Side-chain replacements in a minibinder directed against YtfE

The target was YtfE from Lachnospiraceae, an iron-sulfur cluster repair protein of the RIC family with ScdAN and hemerythrin domains; the sequence used may represent only one domain. The site was a largely helical surface, formed by the target's N-terminal stretch and segments from much later in its chain.

Target sequence: MITTEMINKLKAKIEKQEEAQKMTVEEIIDDIIKSHHEKERRAMDAILEKIKEYESKKKVVDDEKLMGIFGTFRRMSVELARHFEKEEYEVFPIMKAGENSQDLFMKISELEDEHGKTEGYIADITKDSEFFSYKEKDKKLMGIYEKMKALFVDISEHEGKEDGVLFPKFEV

Starting binder, 76 residues: MSMKELAASIIERLEGRVSPELYEVLQLVAYLVGEPPANSFFLDVEDVLRETDDDAELQRRIEAAYKGYDFQVFGS

All structures and outcomes were computed, and no affinity measurement supports them. In the starting model, binder helix 2 lay against the target's N-terminal stretch, helix 3 met target H115 and E119, and helix 4 reached from target M1 across to F131 and F132. Each design was compared with the parent sequence, meaning the best design up to that point.

1. Predicted binding after P to H at position 36 was far worse than that of the parent sequence. The proline, in binder helix 3, had rested against target H115 and E119. The variant could not be placed reliably on the target, so its contacts offered no explanation.

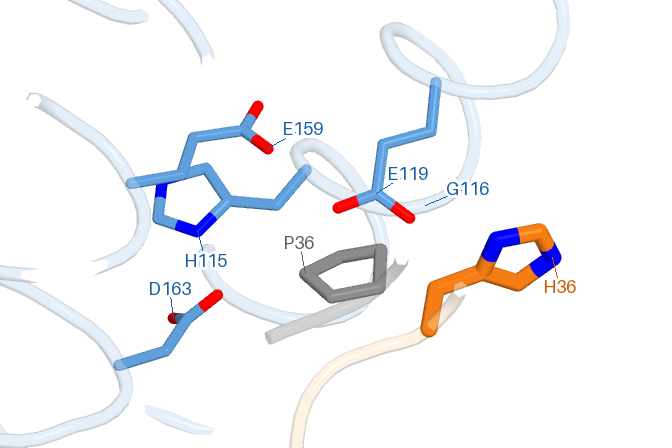
P to H at position 36 near target H115, G116 and E119, with the old side chain gray, the new one orange and target residues blue. Here and below, any dashes link polar atoms that lie close in one sampled model; the discussion ignores those that don't recur across predictions.

2. Against the parent sequence, L to Q at position 32 together with Q to N at position 72 lost heavily on predicted binding. Binder L32, in helix 2, had contacted target K13 and I14, while Q72, in helix 4, had hydrogen-bonded to target E119. No dependable complex emerged, and this design alone could not separate the two effects.

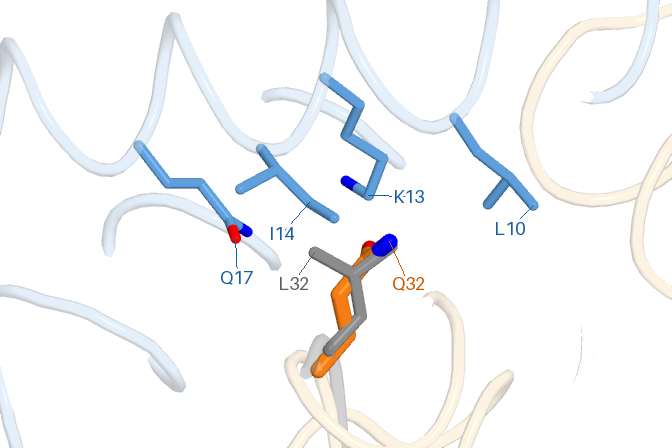
L to Q at position 32, with target L10, K13, I14 and Q17.

3. The variant carrying only Q to N at position 72 was predicted to associate less readily than the parent sequence. The shorter amide lost the hydrogen bond to target E119, perhaps for lack of reach, and only grazed target V153 and S156. The milder setback suggested that glutamine at position 32 had added to the previous loss.

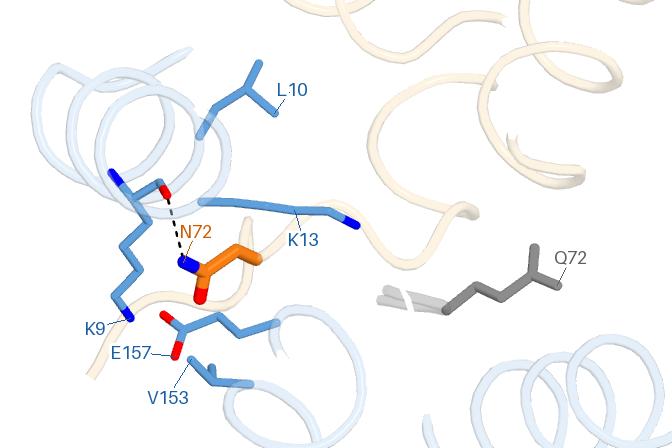
Q to N at position 72, with the old binder laid onto the new pose, near target K9, K13 and V153.

4. The replacement of G to L at position 68 seemed to help greatly in the model. The glycine, in binder helix 4, had made no lasting contact, whereas leucine lay against target T126 and F131. Binder F71 also reached target K149, and binder Q72 met target A123. Leucine probably covered an unused nonpolar patch and may have steadied the helix. This design became the parent sequence.

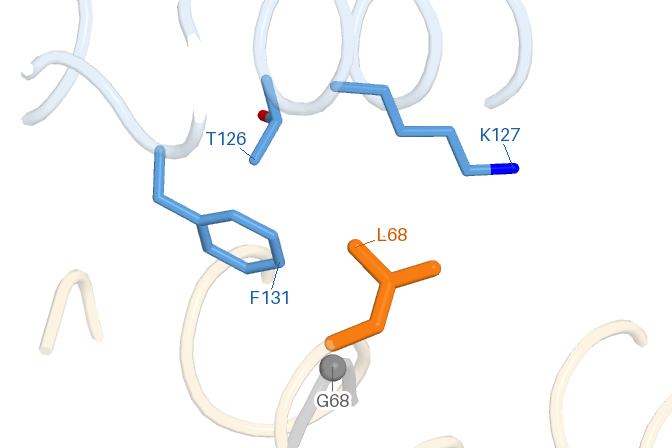
G to L at position 68, with target T126, K127 and F131.

5. Modelling of V to T at position 29 with P to D at position 36 placed the design far below the parent sequence. Threonine, in binder helix 2, kept little of valine's contact with target L10. Aspartate hydrogen-bonded to the backbone of target G116 but sat near the acidic target E159 and D163. Weaker packing, charge repulsion or both could have been responsible.

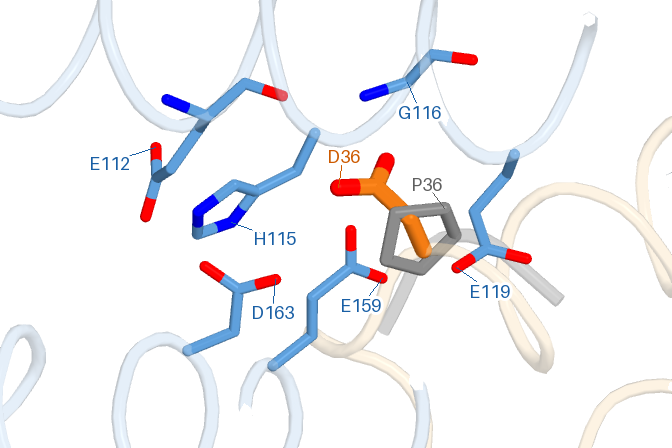
P to D at position 36, with target G116, E119, E159 and D163.

6. Together, L to D at position 32 and L to A at position 68 sharply lowered predicted affinity. Aspartate formed a salt bridge with target K13 and a hydrogen bond to target Q17 but gave up target I14, while alanine fell short of target T126 and F131. The polar gains apparently did not repay the combined loss of packing.

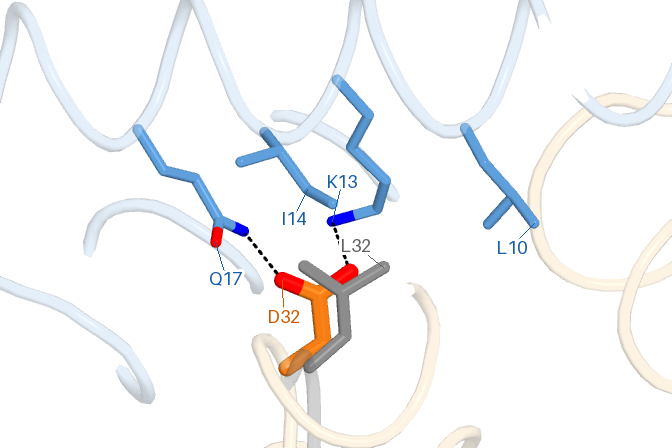
L to D at position 32, with target K13, I14 and Q17.

7. Computed binding after E to Q at position 21 and P to V at position 36 was worse than that of the parent sequence. Glutamine, in binder helix 2, preserved the contact with target I2, while valine kept target G116 and E119 but lost H115. Removal of the proline was the likelier cause, although it was not isolated here.

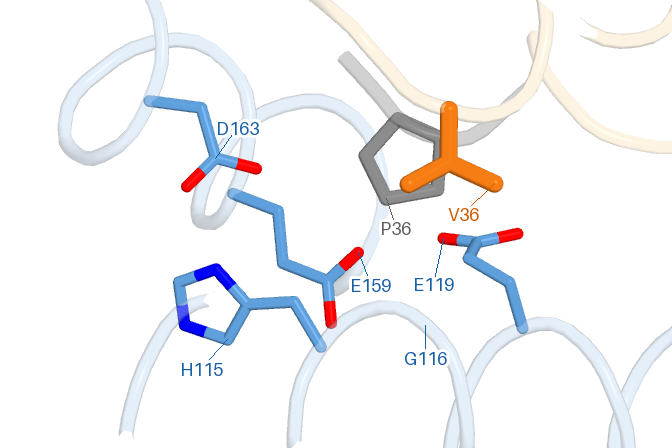
P to V at position 36, with target H115, G116 and E119.

8. Against the parent sequence, L to F at position 68 roughly tied on predicted binding. The ring retained target T126 and F131 and added A123 and K127, but binder Q72 lost its own contact with target A123. Leucine seemed already large enough for this patch, and it was kept.

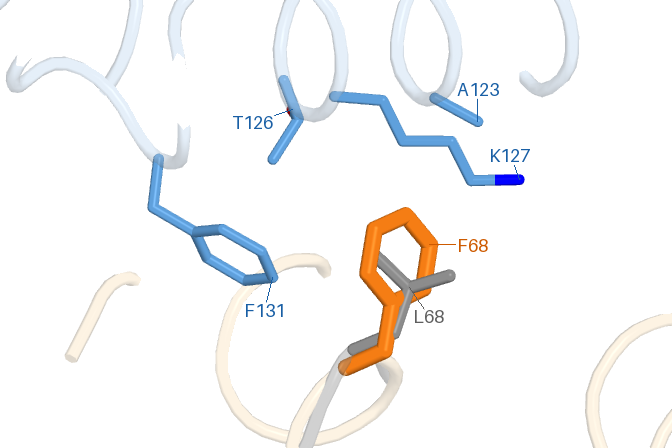
L to F at position 68, with target A123, T126, K127 and F131.

9. The variant with F to Q at position 74 was expected to associate far less readily than the parent sequence. The ring, in binder helix 4, had nestled against target K9, L10 and K13. Glutamine still met K9 and hydrogen-bonded to the L10 backbone, but the salt bridge from binder D70 to target K9 disappeared. Leucine and the aliphatic stems of the lysines probably formed a surface better suited to a ring than an amide.

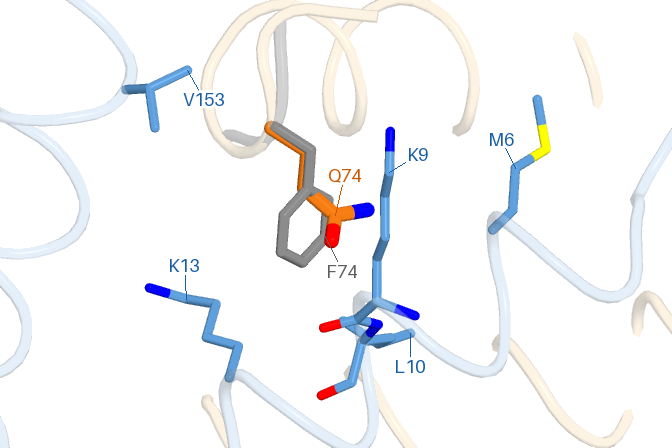
F to Q at position 74, with target K9, L10 and K13.

10. The replacement of E to I at position 63 seemed to do little to predicted binding and was not retained. This helix 4 position stayed against target I2 but lost its hydrogen bond to the backbone of target M1. A bond to a chain terminus, which is often mobile, may have been worth little.

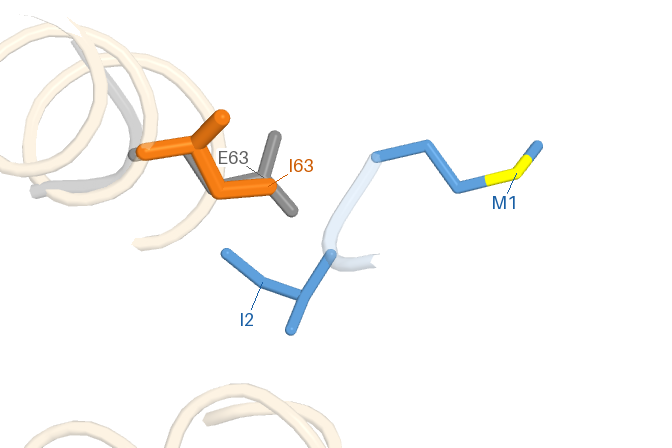
E to I at position 63, with target M1 and I2.

11. Modelling of E to Q at position 35 with K to R at position 67 placed the design above the parent sequence. Glutamine, in a binder loop, gave up the salt bridge to target K13 but still hydrogen-bonded to target Q17 and touched G160. Arginine, in helix 4, lay against target F131, which lysine had only brushed, and binder L68 gained target K127. Closer packing there may have helped, but neither replacement was tested alone. Both were carried forward.

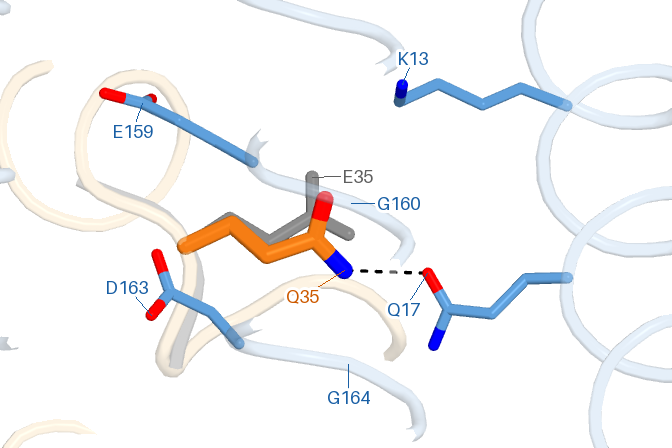
E to Q at position 35, with target K13, Q17 and G160.

12. Changing Y to L at position 69 left predicted affinity about the same. The tyrosine, in binder helix 4, had touched target L10, whereas leucine made no persistent contact. Other binder residues around target L10 perhaps made the ring dispensable, although tyrosine remained in the parent sequence.

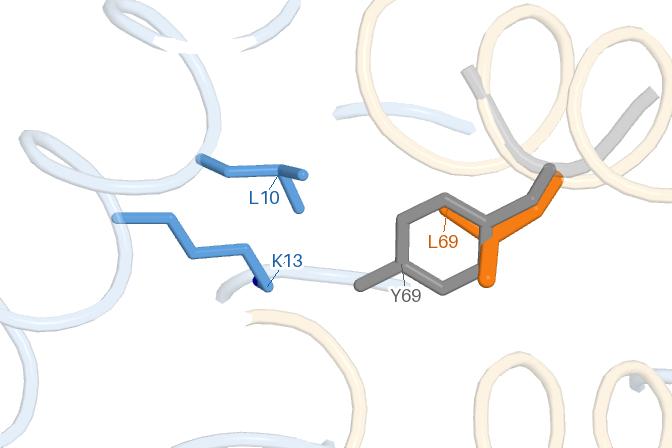
Y to L at position 69, with target L10 and K13.

13. Predicted binding after Q to K at position 35 was far worse than that of the parent sequence. Lysine abandoned target Q17 and G160 and lay against target D163 without forming a salt bridge, while binder L68 lost target F131. These losses may explain the result, since glutamate and glutamine had both hydrogen-bonded to target Q17.

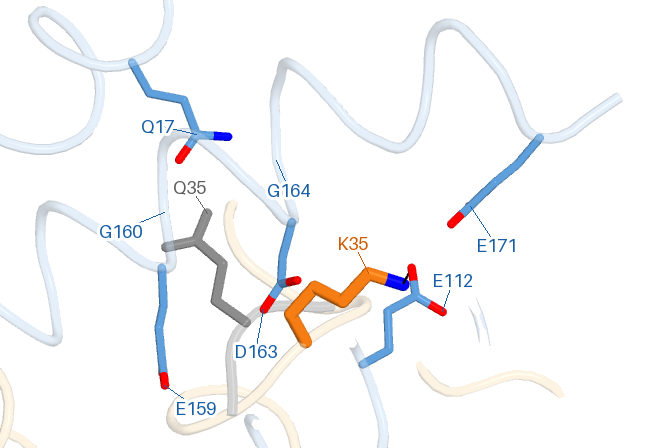
Q to K at position 35, with target Q17, G160 and D163.

14. Against the parent sequence, Q to I at position 72 won on predicted binding and was carried forward. Isoleucine kept target I122 and A123 and added T126, although both this position and binder S40 lost hydrogen bonds to target E119. Asparagine had lost the bond from position 72 without such packing, so nonpolar contact with this target helix probably made the difference.

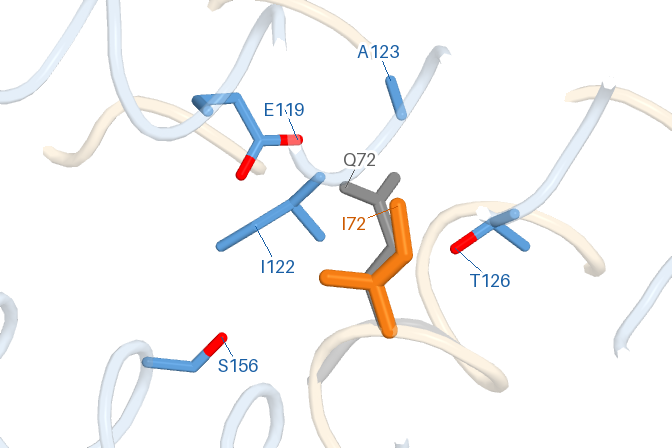
Q to I at position 72, with target E119, I122, A123 and T126.

15. The variant with E to V at position 24 was predicted to associate about as readily as the parent sequence, which was kept. Valine, in binder helix 2, maintained contact with target I7 but could not form the salt bridge to target K11. That ion pair may have offered little net benefit in competition with water.

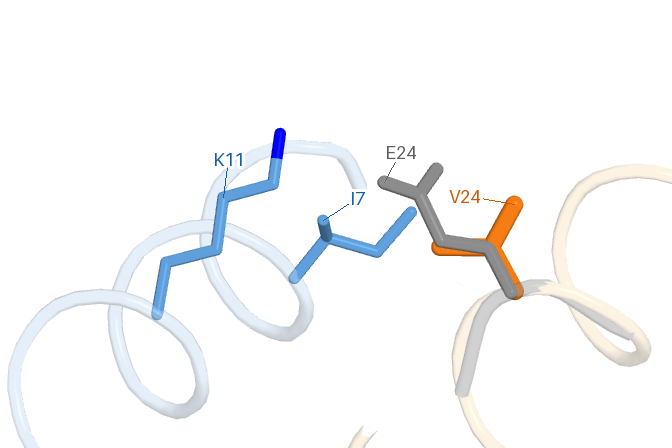
E to V at position 24, with target I7 and K11.

16. The replacement of L to F at position 32 seemed to make little difference in the model, and leucine stayed. The ring held target K13 and I14 and extended to Q17, while binder Q35 lost target G160. Either large hydrophobic side chain apparently suited this surface.

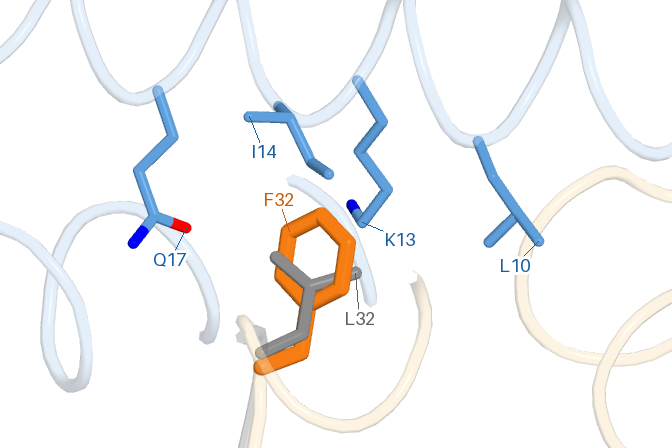
L to F at position 32, with target K13, I14 and Q17.

17. Modelling of N to D at position 39 placed the design about level with the parent sequence, and it was not adopted. Neither side chain at this helix 3 position engaged the target consistently, which probably explains why the added charge mattered little.

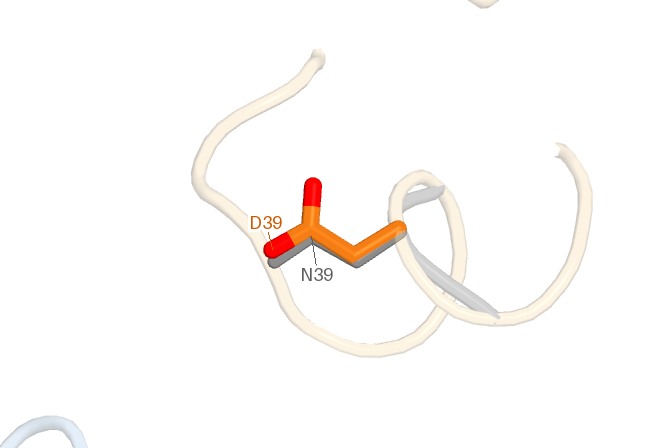
N to D at position 39, with no target residue close enough to be drawn.

The best design overall was design 14, which was predicted to bind far better than the starting binder and had a confidently modelled interface. It carried E to Q at position 35, K to R at position 67, G to L at position 68 and Q to I at position 72.

Final sequence: MSMKELAASIIERLEGRVSPELYEVLQLVAYLVGQPPANSFFLDVEDVLRETDDDAELQRRIEAAYRLYDFIVFGS

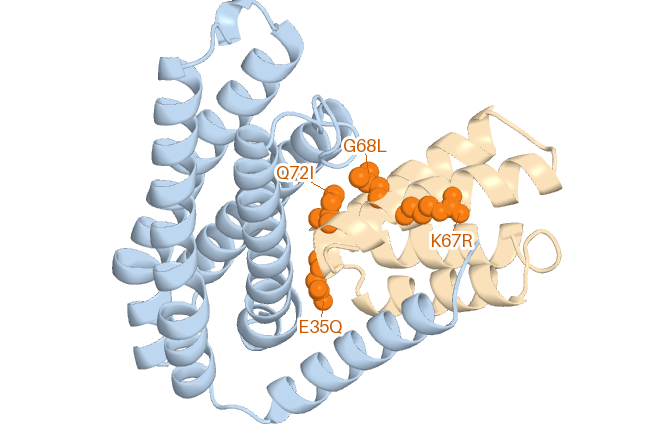
The whole final complex, with the target pale blue, the binder pale orange and side chains that differ from the start as orange spheres.

The predictions chiefly favored hydrophobic coverage from binder helix 4: leucine or phenylalanine at position 68 against target T126 and F131, isoleucine at 72 against target I122, A123 and T126, and phenylalanine at 74 against target K9, L10 and K13. Elsewhere on the binder, they favored leucine or phenylalanine at 32 beside target I14, proline at 36, and glutamine at 35 bonded to target Q17, in combination with arginine at 67. Binder positions 24, 39, 63 and 69 each tolerated the one replacement tried. The predictions argued against lysine at 35, histidine at 36, asparagine at 72 and glutamine at 74. Less certainly, because the replacements came in pairs, they also argued against polar residues at 29 and 32, aspartate or valine at 36, and alanine at 68. On this target, a new hydrogen bond or salt bridge generally appeared a poor exchange for lost nonpolar packing.